Engineer: The target is the ribonuclease VapC from Acidimicrobiia: MSAWPNCVAMSGDQWFLDASAFIKLLVAEPESEELVRLTDGSPLASSDLLRTEARRAVARQPAYVMRSCDELLAGVHKVRLTPALLDRAGRIPGPGLRSLHAIYVACAEQLGDDLAGFVSYDSRQLAAARELGIRTASPGVL

The starting design is a 64-residue minibinder: MTKEERIKELKEKLKEVLKDLGDKVFLQIFVDGVRFSIRAKNMNEETYDKALEILKEIAKILSE

Here is the predicted structure of the unmutated complex.
């Protein structure tokens, strides 16, 4: 398998984030600087799952973090969870791919040519996205 | 004053608000349709509120 022909393919401008990637924009983690660098100036996309997962993830943070979470969420395009999308998510290949990760992959798949790529730090989710031909990134991984 | 000069003054105010919070930490704050990236470590409620007010002013200028 050669990465070079696929690396020159032009794609859209949206970066798709799962919850863990989104949180790195709100709460400083080792990967945050490179993630900000990758996504600066680009539109952000995710799943409607992010409405719940992001808020759950910052619930024990200081109160201003939740306010920042609410504001940043408003600036993210979120793919709706229709029955058809959920049915698709249930059929995404990959033993061990858990349900919420599969739903994010299905959301990214629905956006298709609008994506620059899918940011994730989960190896199973990355593998599933790549199997479907979705460009992936894990900025800041050392 | 030009938009650029007005924004420059607000960025200096923002630096003053954030001066004791460290560097090397990036946070994104989305306000009034604009996504900002700021350097902050040990952010707290008071400092966040001050920063947010300044960022709102910058967002207004950018929309003019």
């Amino acid at each position: 398998m050669s990465a070079w022909p696929n690396c020159v393919a032009m794609s859209g401008d949206q970066w798709f984030l799962d919850a863990s990637a989104f949180i790195k924009l709100l709460v400083a983690e080792p990967e945050s600087e490179e993630l900000v660098r990758l996504t600066d100036g680009s539109p952000l996309a995710s799943s409607d799952l992010l409405r719940t997962e992001a808020r759950r993830a910052v619930a024990r943070q200081p109160a201003y973090v939740m306010r920042s979470c609410d504001e940043l969420l408003a600036g993210v395009h979120k793919v709706r969870l229709t029955p058809a999308l959920l049915d698709r998510a249930g059929r995404i290949p990959g033993p061990g791919l858990r349900s919420l990760h599969a739903i994010y992959v299905a959301c990214a798949e629905q956006l298709g040519d609008d994506l620059a790529g899918f940011v994730s730090y989960d190896s199973r989710q990355l593998a599933a996205a790549r199997e479907l031909g979705i460009r992936t990134a894990s900025p800041g991984v050392l | 004053m030009t938009k650029e000069e007005r924004i420059k003054e607000l960025k200096e105010k923002l630096k003053e608000v954030l001066k004791d919070l460290g560097d090397k930490v990036f946070l994104q704050i989305f306000v009034d349709g604009v996504r900002f990236s700021i350097r902050a470590k040990n952010m707290n409620e008071e400092t966040y509120d001050k920063a947010l007010e300044i960022l709102k002013e910058i967002a207004k200028i950018l929309s003019e």

What does the site look like?

Analyst: It is largely helical. On the binder's first strand, Gln28 makes a backbone hydrogen bond with target Leu25, while Leu27 and Phe30 rest on target Leu26 and Leu72, respectively. The binder's second helix lies against target Tyr64 and Arg67. Nothing here is measured: structures are predicted, and each effect reflects how a model rates the interface.

Engineer: What does the first step, p.Glu45Tyr in the binder's second helix, do?

Analyst: Computed binding goes down sharply. Glu45 forms a salt bridge with target Arg67 and hydrogen bonds to the backbone of target Ala63 and Tyr64. Tyrosine lacks the charge, which may be why the variant has no reliable placement.

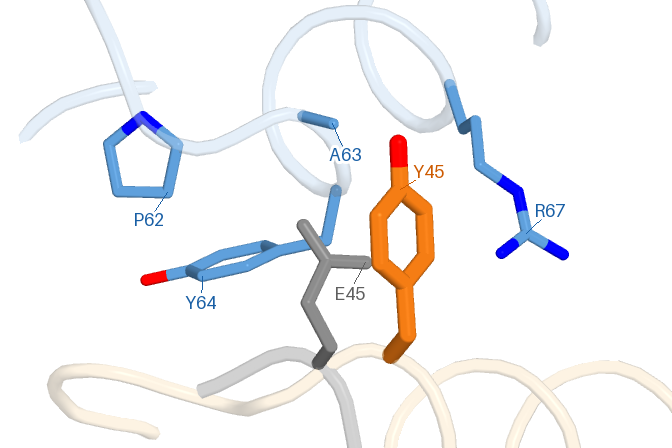
The p.Glu45Tyr site, with the old side chain gray, the new one orange, and target residues including Tyr64 and Arg67 blue. In every panel, a dashed line is a polar contact in that particular model; the text follows the consensus of the predictions, so the two can differ.

Engineer: Back on the starting design, what about p.Phe30Asn with p.Arg35Leu?

Analyst: The predicted effect is negative. Binder Phe30 covers target Glu71, Leu72, Ala74 and Gly75, while Arg35, on the second strand, hydrogen bonds to the backbone of target Thr39 and Ser42. Asparagine offers less nonpolar surface and leucine's side chain cannot donate those bonds. With the docking uncertain, either loss could matter.

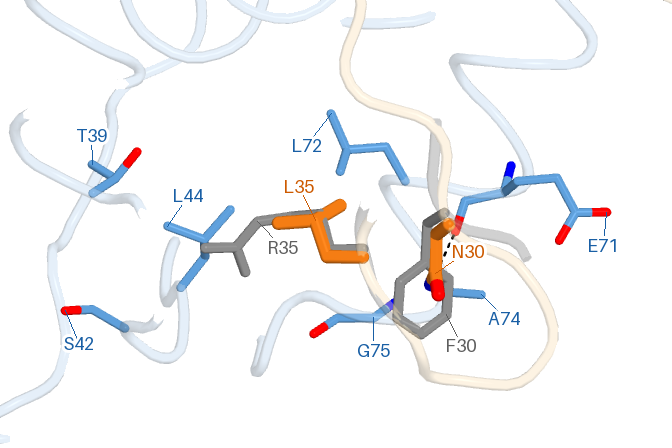
Mutations p.Phe30Asn and p.Arg35Leu beside target Thr39, Ser42, Glu71 and Leu72.

Engineer: And p.Phe30Ala with p.Arg35Glu?

Analyst: Computed binding drops a long way, and no dependable arrangement emerges. Alanine removes the ring, and glutamate would put negative charge near backbone oxygens that arginine suits. That might explain the heavier penalty, though neither mutation is isolated.

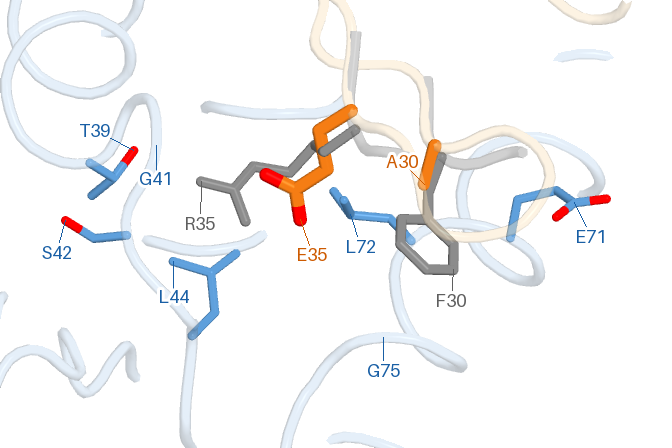
Mutations p.Phe30Ala and p.Arg35Glu with target Thr39, Ser42, Leu44 and Leu72.

Engineer: How does p.Leu27Phe with p.Glu45His fare?

Analyst: Computed binding goes down, with the binder's position unresolved. Phenylalanine adds bulk where Leu27 meets target Leu26, and histidine cannot reproduce a salt bridge to target Arg67. Either could be responsible.

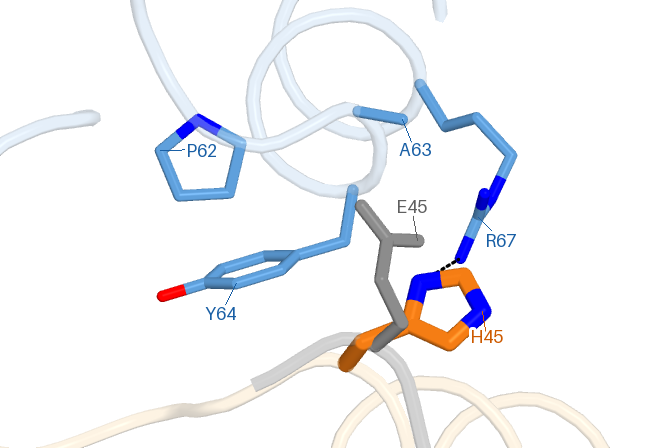
Mutation p.Glu45His near target Ala63, Tyr64 and Arg67.

Engineer: What about the loop mutations p.Val25Met and p.Asn44His?

Analyst: The predicted effect is strongly negative. Binder Val25 only grazes target Ala28, as Asn44 does target Tyr64, yet the variant cannot be placed reliably. Such light contacts don't explain the loss.

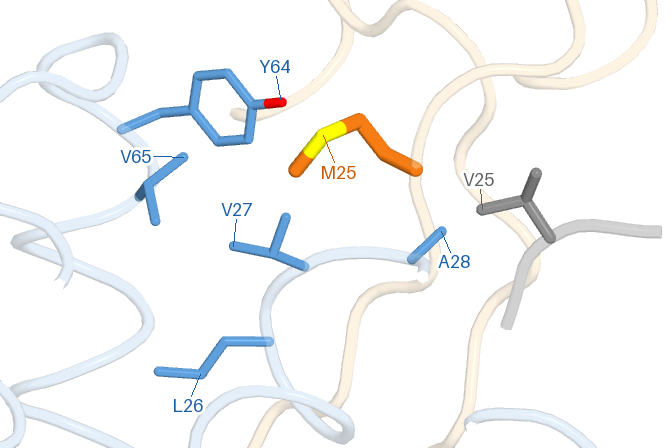
Mutation p.Val25Met laid onto the earlier pose, with target Leu26, Val27 and Ala28.

Engineer: Suppose the step is p.Glu45Lys alone.

Analyst: Computed binding falls steeply, leaving no trustworthy docking. Lysine would present a positive charge to target Arg67 where glutamate offers a negative one, so repulsion plausibly replaces attraction.

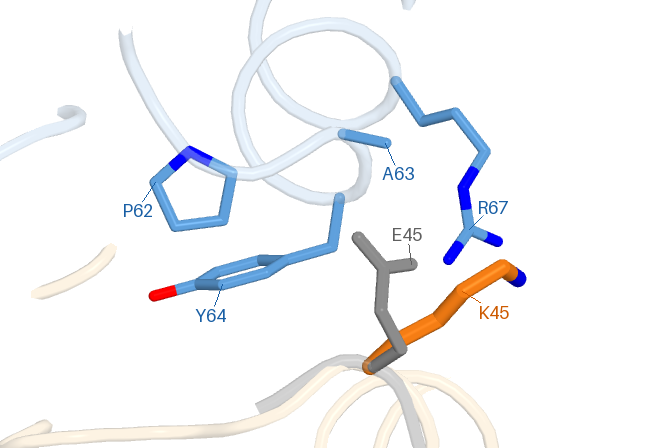
Mutation p.Glu45Lys overlaid on the earlier pose beside target Tyr64 and Arg67.

Engineer: What happens with p.Met43Ala and p.Tyr48Met?

Analyst: The pair has a large negative predicted effect, so the starting design remains the current lead. Binder Met43, in a loop, and Tyr48, in the second helix, both lean on target Tyr64, and Tyr48 also meets target Arg67 and Ser68. The variant's placement is uncertain, but a shortened side chain and a lost ring probably leave this patch poorly covered.

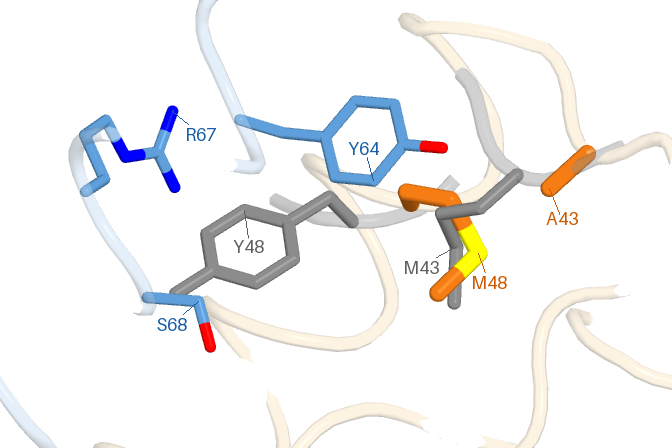
Mutations p.Met43Ala and p.Tyr48Met with target Tyr64, Arg67 and Ser68.

Engineer: And p.Gln28Tyr with p.Phe30Met, on the first strand?

Analyst: Computed binding goes up, and this becomes the current lead. Tyr28 keeps glutamine's backbone bond and its packing against target Leu25, Val36 and Leu72, while adding hydrogen bonds to target Val36, Thr39 and Asp40. Met30 retains target Glu71 and Leu72 but gives up Ala74 and Gly75. Binder Ser37 also gains a hydrogen bond to target Asp40. A ring tipped with a hydroxyl seems to suit this nonpolar patch with polar edges, though the gain belongs to the pair.

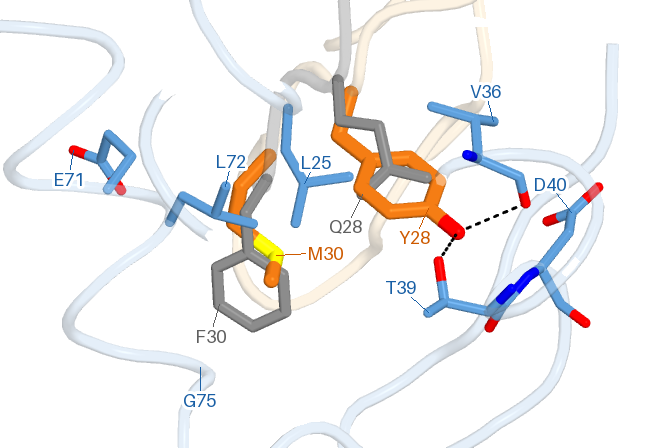
Mutations p.Gln28Tyr and p.Phe30Met among target Leu25, Val36, Thr39, Asp40 and Leu72.

Engineer: On that lead, what do p.Val25Pro and p.Met43Leu do?

Analyst: Their predicted effect is positive, and both carry forward. Binder residue 25 moves from target Ala28 to Val36, while Leu43 keeps methionine's packing and backbone hydrogen bond with target Tyr64. Binder Lys24 picks up target Glu33, and binder Phe26 leaves target Arg37. Proline may stiffen the loop in a useful shape, but its share can't be separated from leucine's.

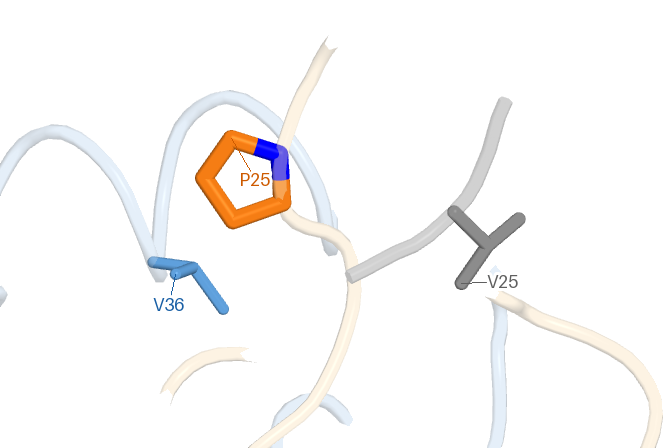
Mutation p.Val25Pro beside target Val36, with the old binder laid onto the new pose.

Engineer: How about p.Tyr28Phe with p.Tyr48Phe?

Analyst: Computed binding goes far down. Each mutation removes only a hydroxyl, yet the binder shifts. Phe48 keeps the same neighbors, whereas Phe28 loses the hydrogen bonds to target Val36, Thr39 and Asp40, and its backbone gains one to target Ser68. That suggests the Tyr28 hydroxyl is an anchor, without excluding a role for position 48.

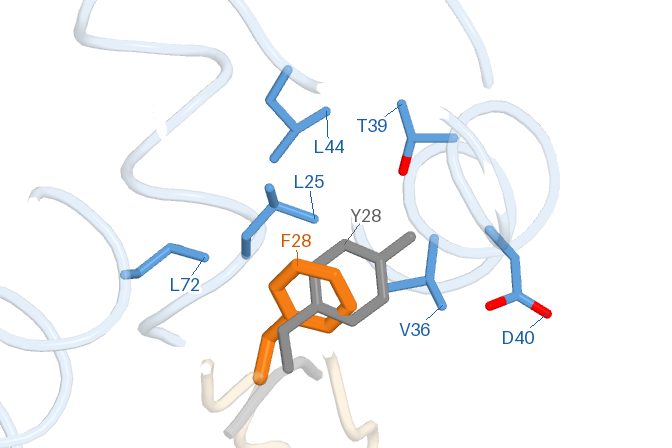
Mutation p.Tyr28Phe with target Leu25, Val36, Thr39 and Asp40.

Engineer: What does p.Leu21Asp do in its loop?

Analyst: It raises computed binding and joins the current lead. Neither side chain has a lasting contact with the target. Elsewhere, binder Gly33 and Arg35 gain backbone hydrogen bonds with target Asn6 and Trp4, respectively, and binder Lys11 meets target Met1, while binder Leu27 leaves target Leu25. The benefit looks indirect, perhaps because aspartate favors a different loop shape.

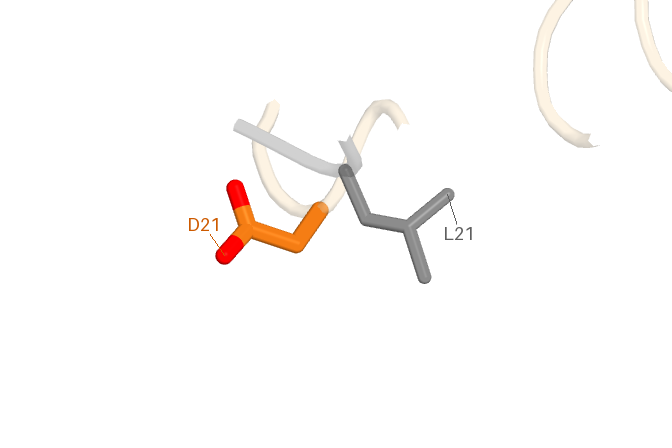
Mutation p.Leu21Asp, with no target residue close enough to draw.

Engineer: Next, p.Pro25Gln with p.Leu43Phe?

Analyst: The predicted effect is heavily negative. Gln25 sits against target Ala28 instead of Val36, and binder Lys24 loses target Glu33. Phe43 still touches target Tyr64 but lacks the backbone hydrogen bond. A looser loop, an oversized ring, or both could be at fault.

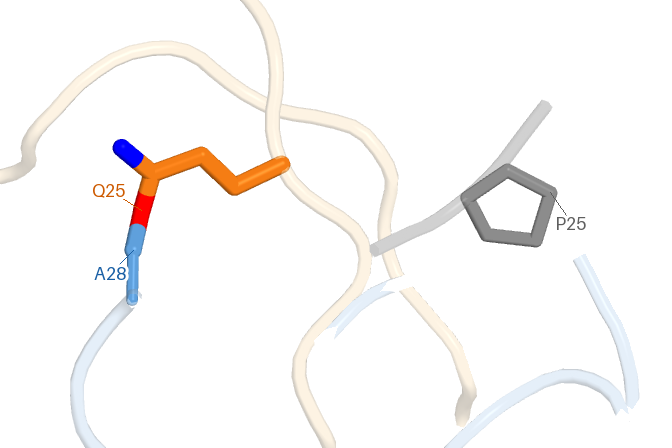
Mutation p.Pro25Gln near target Ala28, with the old binder overlaid on the new pose.

Engineer: And p.Lys24Trp with p.Arg39Thr, both in loops?

Analyst: Computed binding declines. Lys24 rests on target Glu33, which Arg39 only brushes, and neither replacement holds a contact. Binder Pro25 also loses target Val36. Removing lysine's charge near target Arg37 should ease repulsion, but apparently not enough to offset the losses.

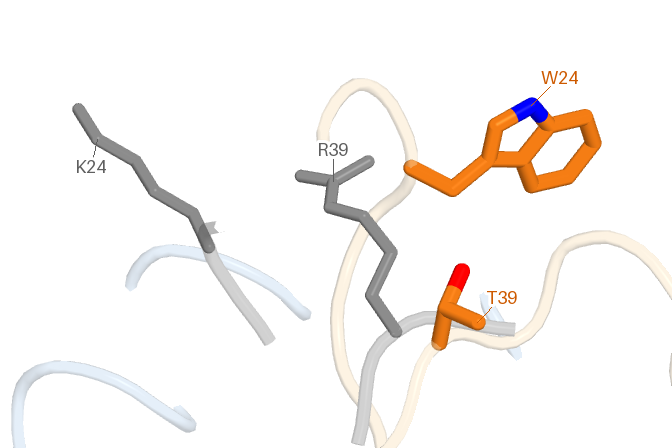
Mutations p.Lys24Trp and p.Arg39Thr, with the old binder laid onto the new pose and no target residue within drawing range.

Engineer: What comes of p.Leu43Glu with p.Glu45Arg?

Analyst: A large fall in computed binding, with no convincing placement. Glutamate would bring charge to the nonpolar contact with target Tyr64, and arginine would face target Arg67 with a like charge. The latter echoes the lysine result, though both mutations may hurt.

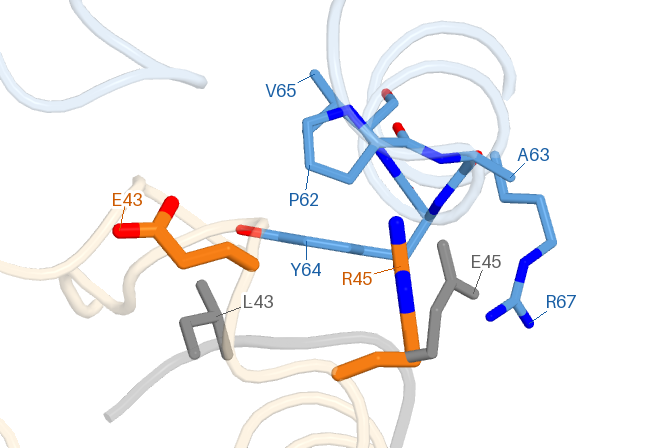
Mutations p.Leu43Glu and p.Glu45Arg laid onto the earlier pose near target Tyr64 and Arg67.

Engineer: What about p.Phe36Gln and p.Ile38Ala on the second strand?

Analyst: Their predicted effect is strongly negative. Phe36 lies against target Met1 and Ala3, and Ile38 just reaches Met1. Neither replacement keeps hold, and binder Lys11 loses target Met1 too. These nonpolar side chains probably help seat the target's N-terminus, and may support the binder's own fold.

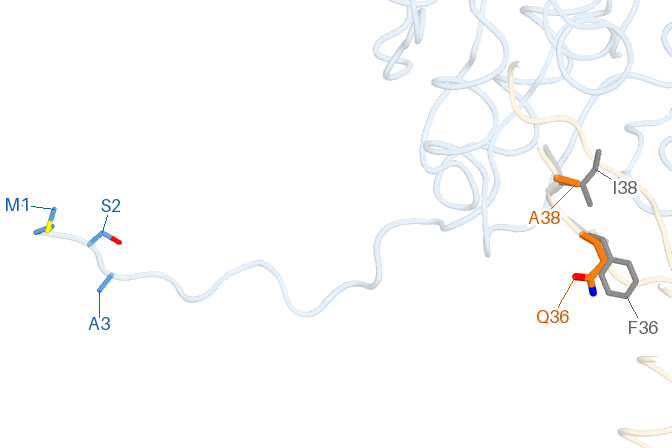
Mutations p.Phe36Gln and p.Ile38Ala beside target Met1, Ser2 and Ala3.

Engineer: And p.Arg39Phe with p.Glu45Met?

Analyst: Computed binding goes down by a wide margin. Met45 still touches target Ala63, Tyr64 and Arg67, but the salt bridge and hydrogen bonds disappear. Phe39 finds no steady partner, and the binder moves. Packing alone seems insufficient at position 45, although position 39 may contribute.

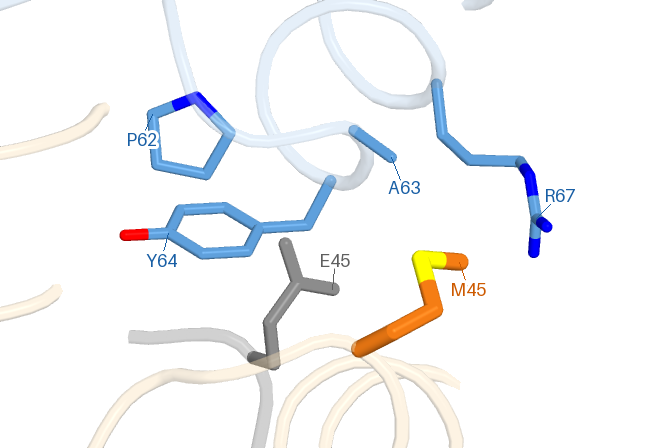
Mutation p.Glu45Met with target Pro62, Ala63, Tyr64 and Arg67.

Engineer: Which design comes out best overall?

Analyst: The one carrying p.Leu21Asp, p.Val25Pro, p.Gln28Tyr, p.Phe30Met and p.Met43Leu. Its computed binding is far above the start's, and its interface is confidently predicted. Its sequence is: MTKEERIKELKEKLKEVLKDDGDKPFLYIMVDGVRFSIRAKNLNEETYDKALEILKEIAKILSE

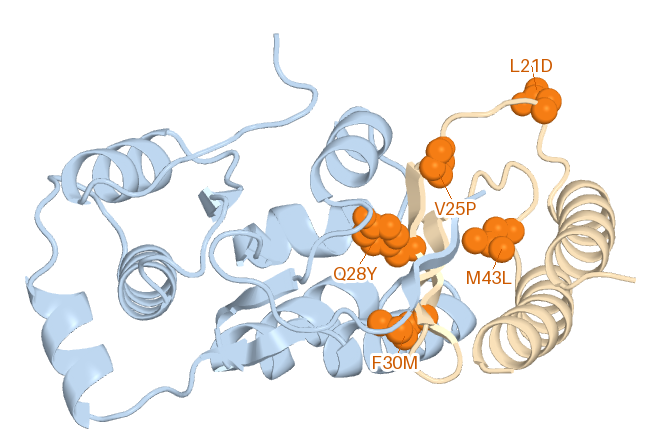
The whole final complex, with the target pale blue, the binder pale orange and side chains that differ from the start as orange spheres.

Engineer: So what does this target want from a binder?

Analyst: The predictions favor a binder whose strands hydrogen bond to the target's backbone at Leu25 and along its N-terminus. On those strands, they favor tyrosine at 28 to combine packing with hydrogen bonds, methionine at 30 against target Leu72, arginine at 35 to reach the target's backbone, and sizable nonpolar residues at 36 and 38. Around target Tyr64 and Arg67, they favor leucine at 43, tyrosine at 48 and, most clearly, glutamate at 45. The loop before the first strand does best with Asp21, Lys24 and Pro25.

They disfavor neutralizing or reversing the charge at binder position 45. From paired mutations, and so less certainly, they also disfavor removing the Tyr28 hydroxyl, trimming nonpolar contacts, placing long flexible side chains at 25, or putting a ring or a negative charge at 43.